# Varying a nanobody against a Hyphomicrobiales heavy metal transporter

The nanobody covers a patch of helices and neighbouring loops on a heavy metal transporter from Hyphomicrobiales. This surface combines small residues and charged side chains with a histidine, a tyrosine and a pair of cysteines.

Target sequence: MKRKENPMTTTTFTVPDMTCAHCEKTIRGAVSDALPGADVTIDLAAHSVTIDGDAAKAEEAMREAGYSPERAG

Starting nanobody: QVQLVESGGGMVQPGGSLRLSCAASGFLFDKVNMSWVRRAPGKGPEWVSTIFGYSDDTTYADSVKGRFTISRDNAKNTLYLQMNSLKPEDTALYYCAKAVGGAGGLYAYWGQGTQVTVSS

Computed backbone of the complex, before any changes:
Amino acid sequence: MKRKENPMTTTTFTVPDMTCAHCEKTIRGAVSDALPGADVTIDLAAHSVTIDGDAAKAEEAMREAGYSPERAG
Amino acid sequence: QVQLVESGGGMVQPGGSLRLSCAASGFLFDKVNMSWVRRAPGKGPEWVSTIFGYSDDTTYADSVKGRFTISRDNAKNTLYLQMNSLKPEDTALYYCAKAVGGAGGLYAYWGQGTQVTVSS
């Protein structure tokens, strides 16, 4: 099994403008493109995206797709 | 630099058709949500349709469902709106927009618009 190069971290973002199933699909696509193989958990009702991987790259990918992520915490 | 340039507007009789185009540059076109928004005389902006990044899922305002079709050609960085069965209430300045978040209401960039006039 191939080890990831960065330390594994779990980061949760609040994405207030992720409001529908279409938004969820777009965000999954954007994060998967930027972080291949990263685990992505989305809770649409809570407007949250949890990423196991490079948080800065994930945030940038969501912003490039037109969303407004904020780190929870 | 983000640039959005709409074209294809004109005058048409009720029941007619028009196809609007929006030439886009300065961003990863297929990876973002794109919308058509219109502004009728004396009214604020009205969301018409959105095509979503990555999935190409499409959504429409109730007032245009079944008559309008949004699409895009990613090789040409061009967004389209096919408008069929046009009605006088469709008369408006039509804008191509790069959406912020989901459909409706918030837009990061707008073109200058293309005028559609539907009258007898």
């Amino acid at each position: 099994m191939k080890r990831k190069e960065n330390p594994m971290t779990t980061t949760t973002f609040t994405v207030p403008d992720m409001t529908c199933a279409h938004c969820e699909k777009t965000i999954r696509g954007a994060v998967s493109d930027a972080l291949p193989g990263a685990d992505v958990t989305i809770d649409l009702a809570a407007h949250s995206v949890t990423i196991d991987g490079d948080a800065a790259k994930a945030e940038e990918a969501m912003r490039e797709a037109g969303y407004s992520p904020e780190r929870a915490g | 630099q983000v640039q959005l340039v709409e074209s294809g507007g004109g005058m048409v009789q009720p029941g007619g058709s028009l196809r609007l185009s929006c030439a886009a540059s300065g961003f990863l076109f297929d990876k973002v949500n794109m919308s058509w928004v219109r502004r009728a005389p004396g009214k604020g902006p009205e969301w018409v349709s959105t095509i979503f990044g990555y999935s190409d899922d499409t959504t429409y305002a109730d007032s245009v469902k079944g008559r309008f079709t949004i699409s895009r050609d990613n090789a040409k960085n061009t967004l389209y709106l096919q408008m069929n069965s046009l009605k006088p209430e469709d008369t408006a300045l039509y804008y191509c927009a790069k959406a912020v978040g989901g459909a409706g209401g918030l837009y990061a960039y707008w073109g200058q618009g293309t005028q559609v006039t539907v009258s007898s």

All structures and outcomes here are computed predictions, not laboratory measurements. Numbering runs sequentially along each chain, without an antibody scheme. Each variant makes replacements in the baseline, the best binder so far.

## 1. Y54G+D57L

In CDR2, Tyr54 lies against target Thr26, Gly29, Ala30 and Asp33, hydrogen-bonding to the last. Binder Asp57 hydrogen-bonds to target His22 and forms a salt bridge with Lys25. Y54G+D57L is expected to weaken the complex greatly.

No reliable pose emerges. Glycine probably leaves the helix uncovered, while leucine cannot pair with a positive charge.

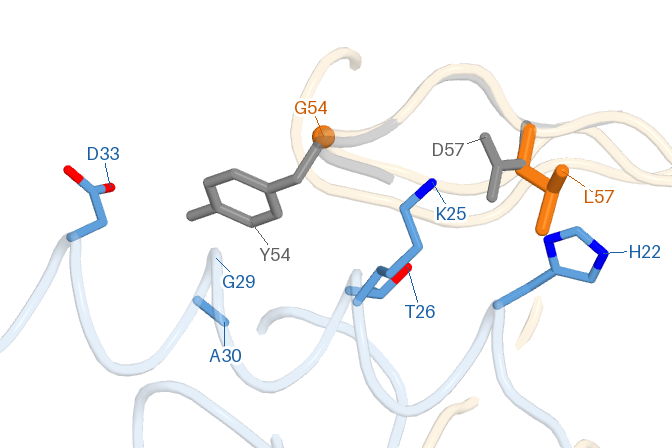
Y54G+D57L overlaid on the earlier pose, with old side chains gray, new ones orange and target residues, including His22, Lys25 and Asp33, blue. The close-ups each come from a single predicted structure, whose polar contacts are dashed; the text goes by what most predictions agree on, which may be fewer bonds.

## 2. D57V+A99Q

Asp57 engages target His22 and Lys25, while CDR3's Ala99 only grazes target Gly66. In this binder, D57V+A99Q sharply reduces predicted binding.

The binder's placement is uncertain. Losing the carboxylate is a plausible cause, though the longer glutamine may contribute.

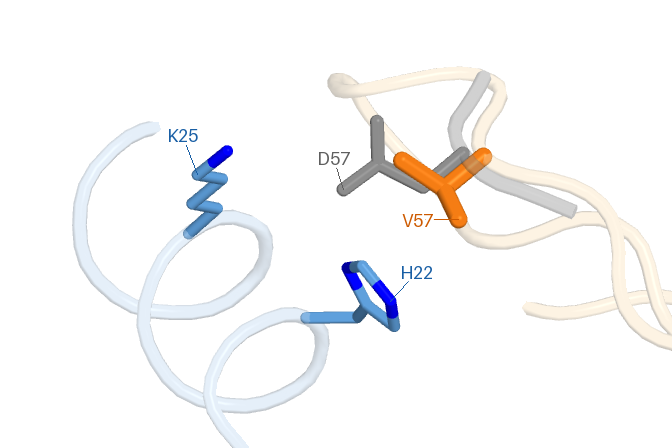
D57V beside target His22 and Lys25.

## 3. D30S+G104R

Neither Asp30 in CDR1 nor Gly104 in CDR3 steadily touches the target. The variant is predicted to bind more strongly than the baseline, and both replacements carry forward.

The new residues also lack steady contacts, but binder Lys31 gains a salt bridge with target Glu64. A more positive binder may suit the target's acidic residues.

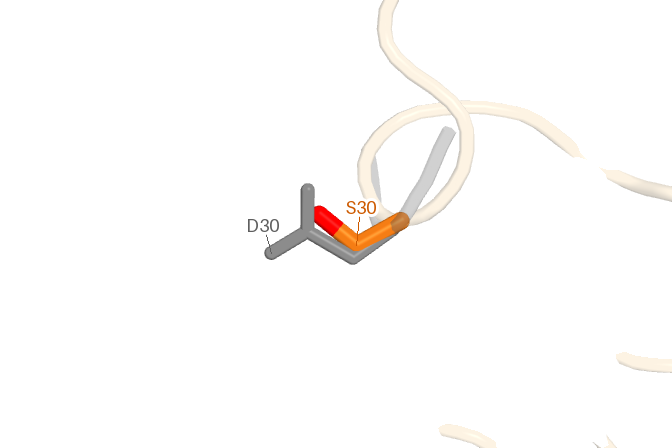
D30S, with no target residue close enough to draw.

## 4. T59H+G102Y

CDR2's Thr59 rests against target His22, and CDR3's Gly102 shares a backbone hydrogen bond with target Asp17. This pair is predicted to underperform the baseline by far.

No convincing arrangement is found. Either new ring could crowd a place where a small residue fits.

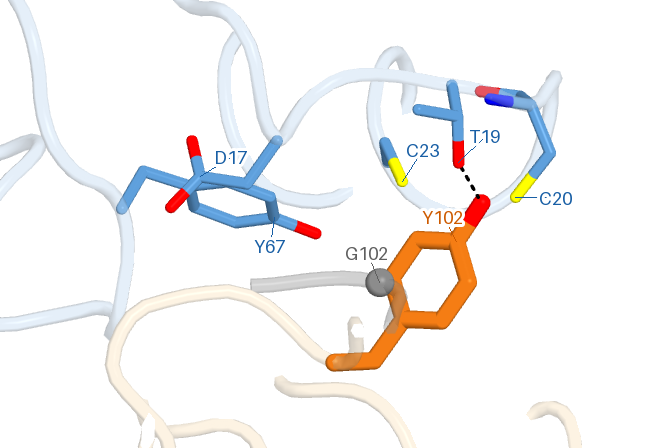
G102Y near target Asp17, Cys20, Cys23 and Tyr67.

## 5. L28E+N33T

In CDR1, Leu28 leans on target Glu64, and Asn33 hydrogen-bonds to target Tyr67. L28E+N33T is expected to weaken the complex.

Glu28 hardly reaches target Glu64, and Thr33 only brushes target Thr26, Ala65 and Tyr67. Repulsion between glutamates and the lost hydrogen bond may both matter.

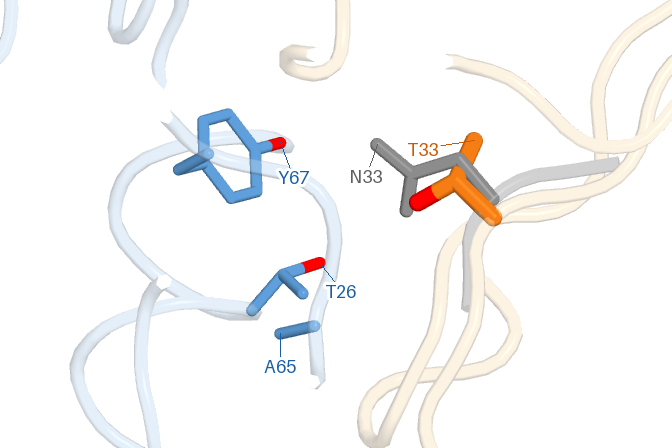
N33T beside target Thr26, Ala65 and Tyr67.

## 6. L28F+K31R

Leu28 contacts target Glu64, while Lys31 forms salt bridges with target Asp33 and Glu64. In this binder, L28F+K31R boosts predicted binding, making it the new baseline.

Phe28 and Arg31 keep the same partners, so the contacts do not explain the gain. A broader ring or arginine's spread-out charge might fit better.

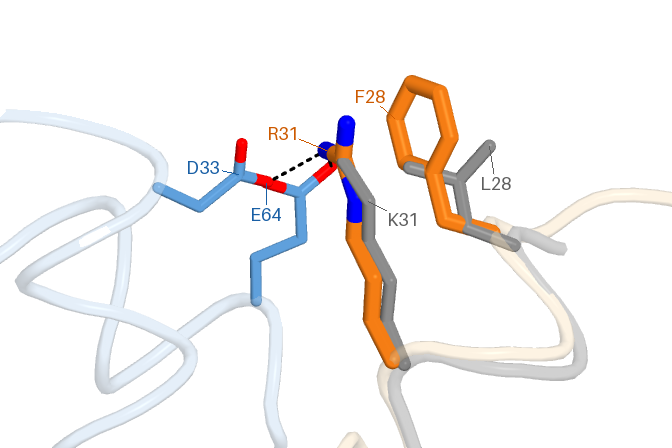
L28F+K31R with target Asp33 and Glu64.

## 7. G101R+G102A

Gly101 and Gly102 hydrogen-bond, backbone to backbone, with target Gly66 and Asp17 respectively. The variant is predicted to bind far less strongly than the baseline.

Its pose is unresolved. Glycine permits close approaches and backbone angles that side chains may obstruct here.

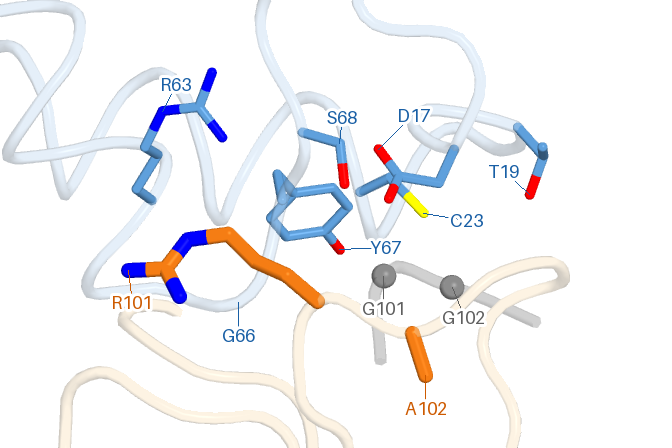
G101R+G102A overlaid on the earlier pose, near target Asp17 and Gly66.

## 8. G101W+G102Y

The same glycines, bonded to target Gly66 and Asp17, now become aromatic. The pair's computed standing is far below the baseline.

No dependable pose results, perhaps because the rings keep CDR3's backbone away from the target loops.

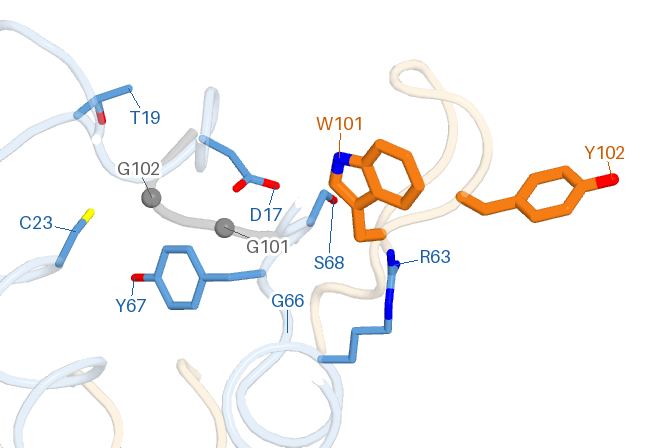
G101W+G102Y overlaid on the earlier pose, near target Asp17, Gly66 and Tyr67.

## 9. R31W+Y54S+D57F

Arg31 pairs with target Asp33 and Glu64, Tyr54 covers target Gly29, Ala30 and Asp33, and Asp57 holds target His22 and Lys25. Together, these replacements are expected to weaken the complex severely.

The binder cannot be placed reliably. Removing complementary charges and helix packing at once probably leaves too little support.

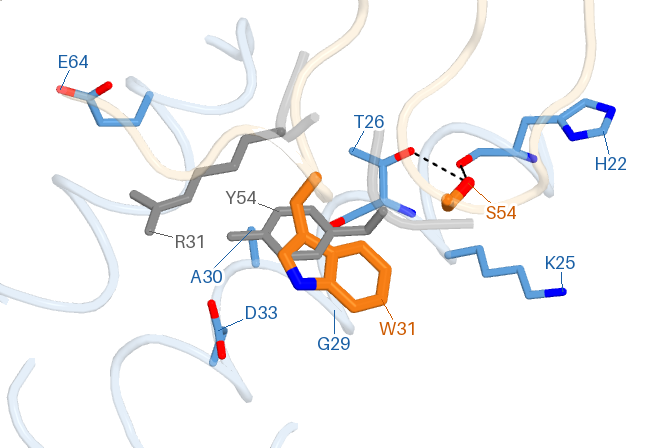
R31W+Y54S near target Gly29, Ala30, Asp33 and Glu64.

## 10. V100S+G101I

CDR3's Val100 skims target Asp17 and Gly66, and Gly101 bonds to the latter's backbone. In this binder, V100S+G101I greatly reduces modelled binding.

New contacts are uncertain. Branched isoleucine may distort the backbone, although serine's effect cannot be separated.

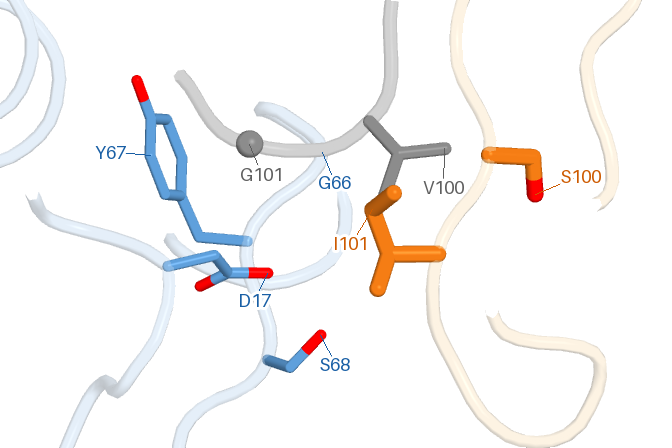
V100S+G101I overlaid on the earlier pose, near target Asp17 and Gly66.

## 11. Y54T+S55Q+V100Y

Tyr54 covers the target helix, Ser55 touches target Lys25, and Val100 lightly meets target Asp17 and Gly66. The variant is predicted to bind much more weakly than the baseline.

No clear pose appears. Threonine likely lacks tyrosine's reach, while the other replacements add bulk.

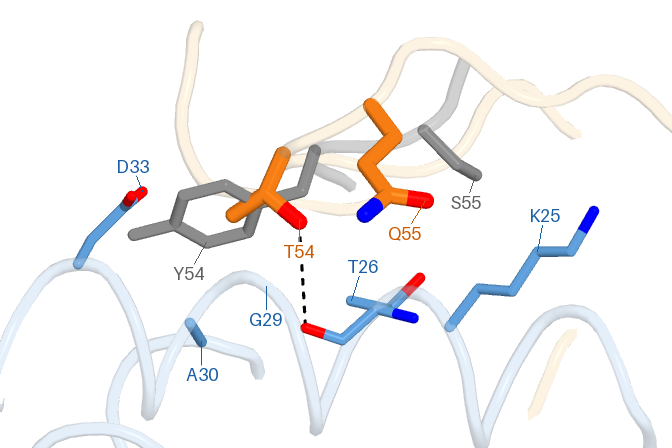
Y54T+S55Q beside target Lys25, Gly29, Ala30 and Asp33.

## 12. V100L+G102K

Val100 grazes target Asp17 and Gly66, while Gly102 bonds to that aspartate's backbone. This pair is predicted to trail the baseline by a wide margin.

Leu100 brushes target Arg63 and Gly66, and Lys102 has a backbone hydrogen bond to target Asp17. Binder Asn33 gains a backbone bond with target Ala65 and packing against Tyr67. However, Arg31 loses its bridge to target Glu64, and Asp57 its packing against target Lys25, suggesting an unfavorable shift across the interface.

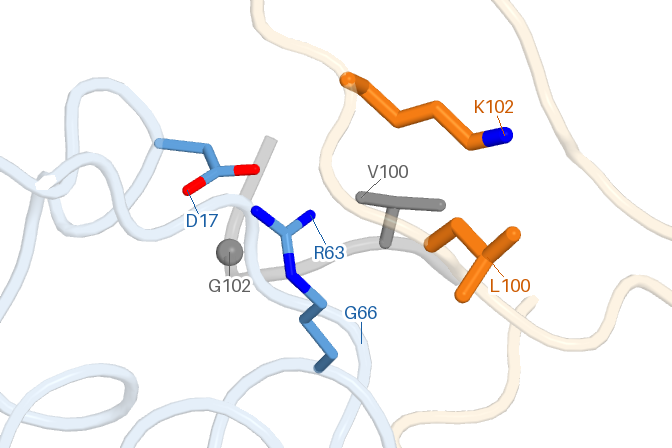
V100L+G102K near target Asp17, Arg63 and Gly66, with the old binder overlaid on the new pose.

## 13. F52H+D57N

CDR2's Phe52 sits against target Cys20 and His22, and Asp57 engages target His22 and Lys25. F52H+D57N is expected to weaken the complex greatly.

No trustworthy pose emerges. Asparagine keeps aspartate's shape without its charge, and histidine is more polar than phenylalanine; either change could be responsible.

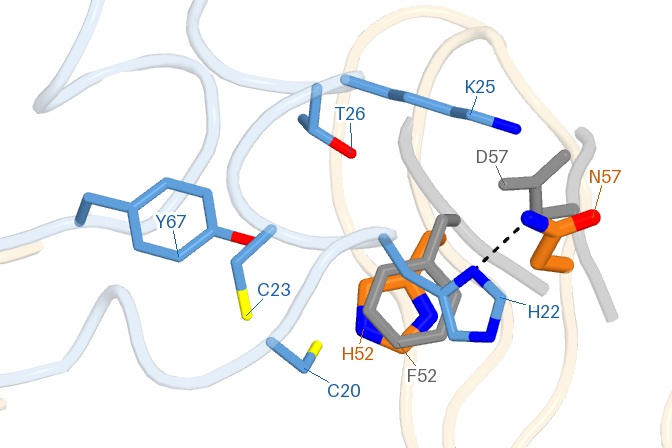
F52H+D57N near target Cys20, His22 and Lys25.

## 14. R31K+G53A+A108S

Arg31 bridges target Asp33 and Glu64, Gly53's backbone hydrogen-bonds to target Thr26, and CDR3's Ala108 has no steady contact. In this binder, the set boosts predicted binding and carries forward.

Lys31 packs and pairs with target Glu64 alone, Ala53 keeps the backbone bond, and Ser108 gains no steady partner. Asp57's packing against target Lys25 and Gly102's bond to target Asp17 disappear. These contacts do not explain the improvement, though alanine might stiffen CDR2.

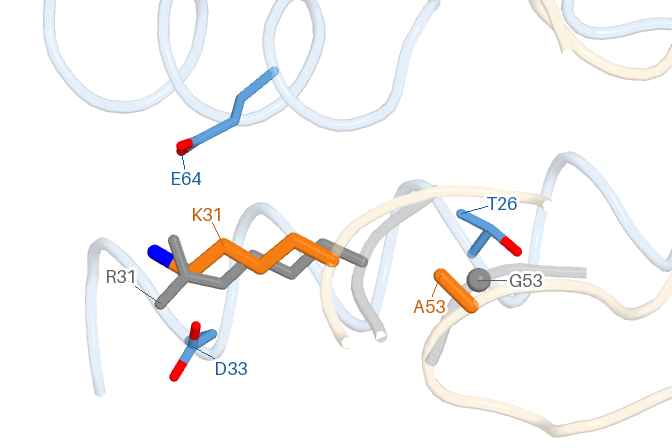
R31K+G53A with target Thr26, Asp33 and Glu64.

## 15. Y54D+G102W

Tyr54 covers the target helix and bonds to its Asp33; Gly102 now only skims target Asp17, Cys23 and Tyr67. The variant is predicted to bind far less strongly than the baseline.

Its placement is unclear. Aspartate may repel target Asp33, and tryptophan may crowd the loops.

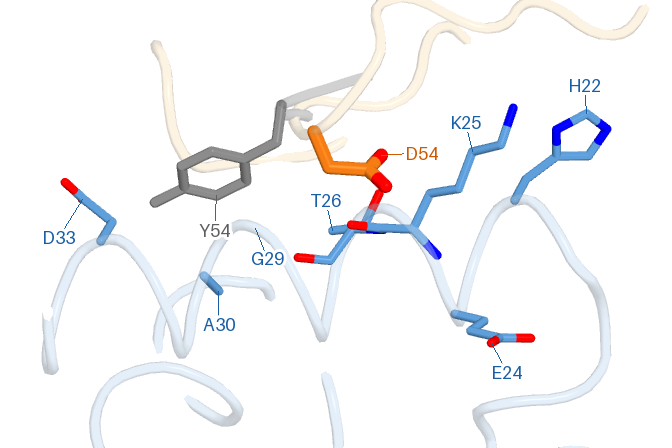
Y54D overlaid on the earlier pose, near target Gly29, Ala30 and Asp33.

## 16. F52Y+G101K+G102W

Phe52 touches target His22, Gly101 bonds to target Gly66, and Gly102 grazes target Asp17, Cys23 and Tyr67. This set is predicted to fall far short of the baseline.

Tyr52 contacts target His22 and Cys23, Lys101 forms a salt bridge with target Asp17, and Trp102 rests on target Asp17 and Thr19. These additions apparently cannot offset the lost backbone bond or possible loop strain.

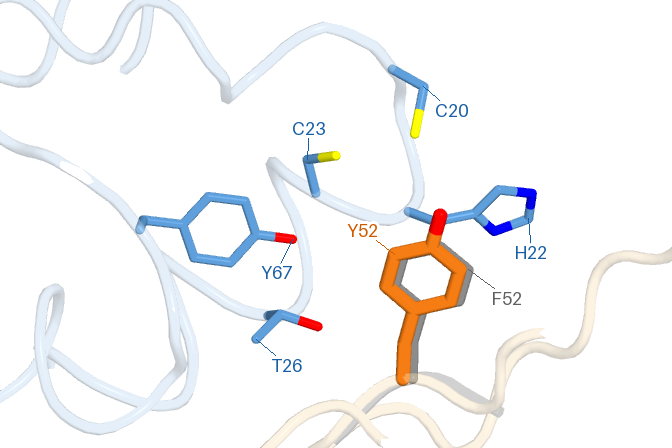
F52Y beside target Cys20, His22 and Cys23.

## 17. N33T+Y54K

Binder Asn33 hydrogen-bonds to target Tyr67, and Tyr54 to target Asp33. N33T+Y54K is expected to weaken the complex severely.

No reliable pose results. Lysine could in principle pair with the aspartate, but probably cannot replace a flat ring, while threonine may not reach its hydrogen-bond partner.

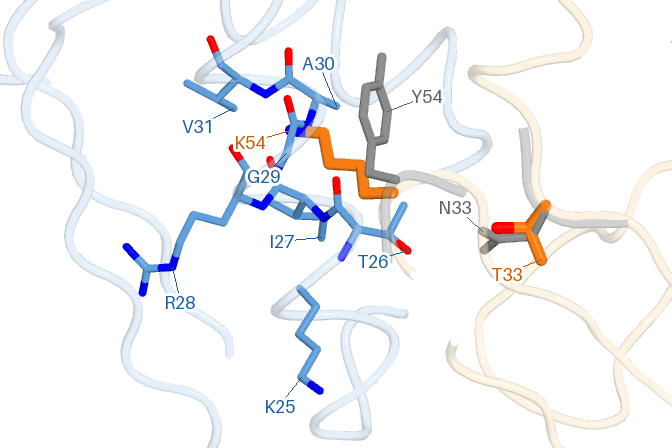
N33T+Y54K overlaid on the earlier pose, near target Thr26, Gly29 and Ala30.

## 18. V100I+Y107F

In CDR3, Val100 scarcely meets target Gly66, and Tyr107 has no steady contact. In this binder, V100I+Y107F leaves predicted binding about the same, so the baseline stays.

Ile100 brushes target Asp17 and Gly66, while Phe107 remains without a steady partner. Conservative changes seem tolerated at these peripheral positions.

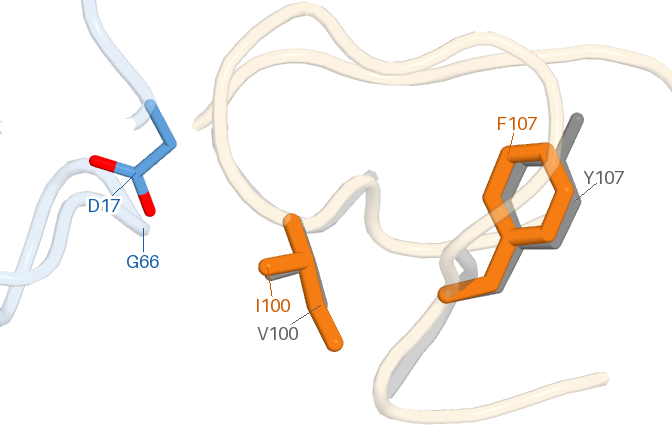
V100I+Y107F with target Asp17 and Gly66.

## 19. F28I+Y54L+G101Y

Phe28 lightly touches target Glu64, Tyr54 covers target Gly29, Ala30 and Asp33, and Gly101 bonds to target Gly66. The variant is predicted to bind much more weakly than the baseline.

Its pose is uncertain. Leucine lacks tyrosine's hydroxyl, and a ring at binder position 101 may obstruct backbone pairing.

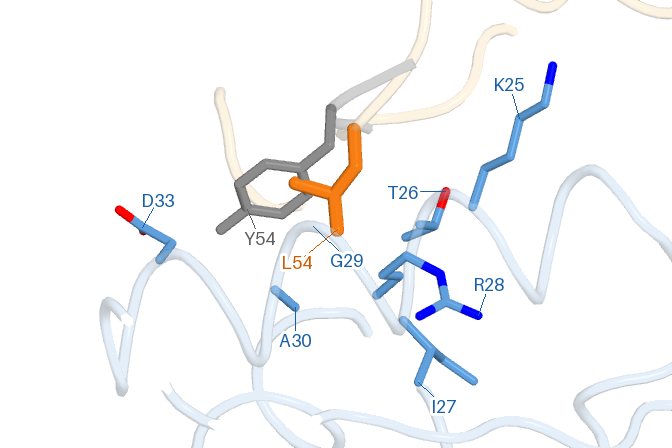
Y54L overlaid on the earlier pose, near target Gly29, Ala30 and Asp33.

## What the target wants from a binder

Variant 14 ranks best, with predicted binding far better than the start's. It carries L28F+D30S+G53A+G104R+A108S, with position 31 back to lysine.

Final sequence: QVQLVESGGGMVQPGGSLRLSCAASGFFFSKVNMSWVRRAPGKGPEWVSTIFAYSDDTTYADSVKGRFTISRDNAKNTLYLQMNSLKPEDTALYYCAKAVGGARGLYSYWGQGTQVTVSS

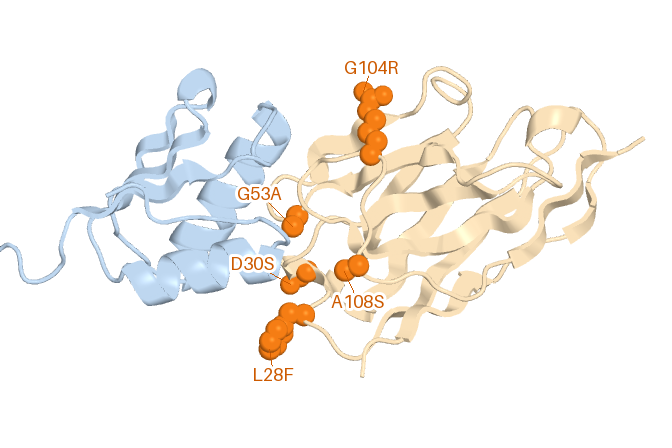
The final complex, with the target pale blue, the binder pale orange and side chains that differ from the start as orange spheres.

The predictions favor a CDR2 with Tyr54 lying over target Gly29 and Ala30 and bonding to Asp33, and an acidic Asp57 facing target His22 and Lys25. Binder Phe52, Ser55 and Thr59 supply surrounding packing, while small Ala53 offers its backbone to target Thr26.

In CDR1, they favor a positive residue at 31 for target Glu64 and asparagine at 33 for target Tyr67. In CDR3, they favor glycines at 101 and 102, the first pairing with the backbone of target Gly66.

They disfavor enlarging those glycines, replacing Tyr54 or neutralizing Asp57. Because every variant combines replacements, each single-position preference remains an inference.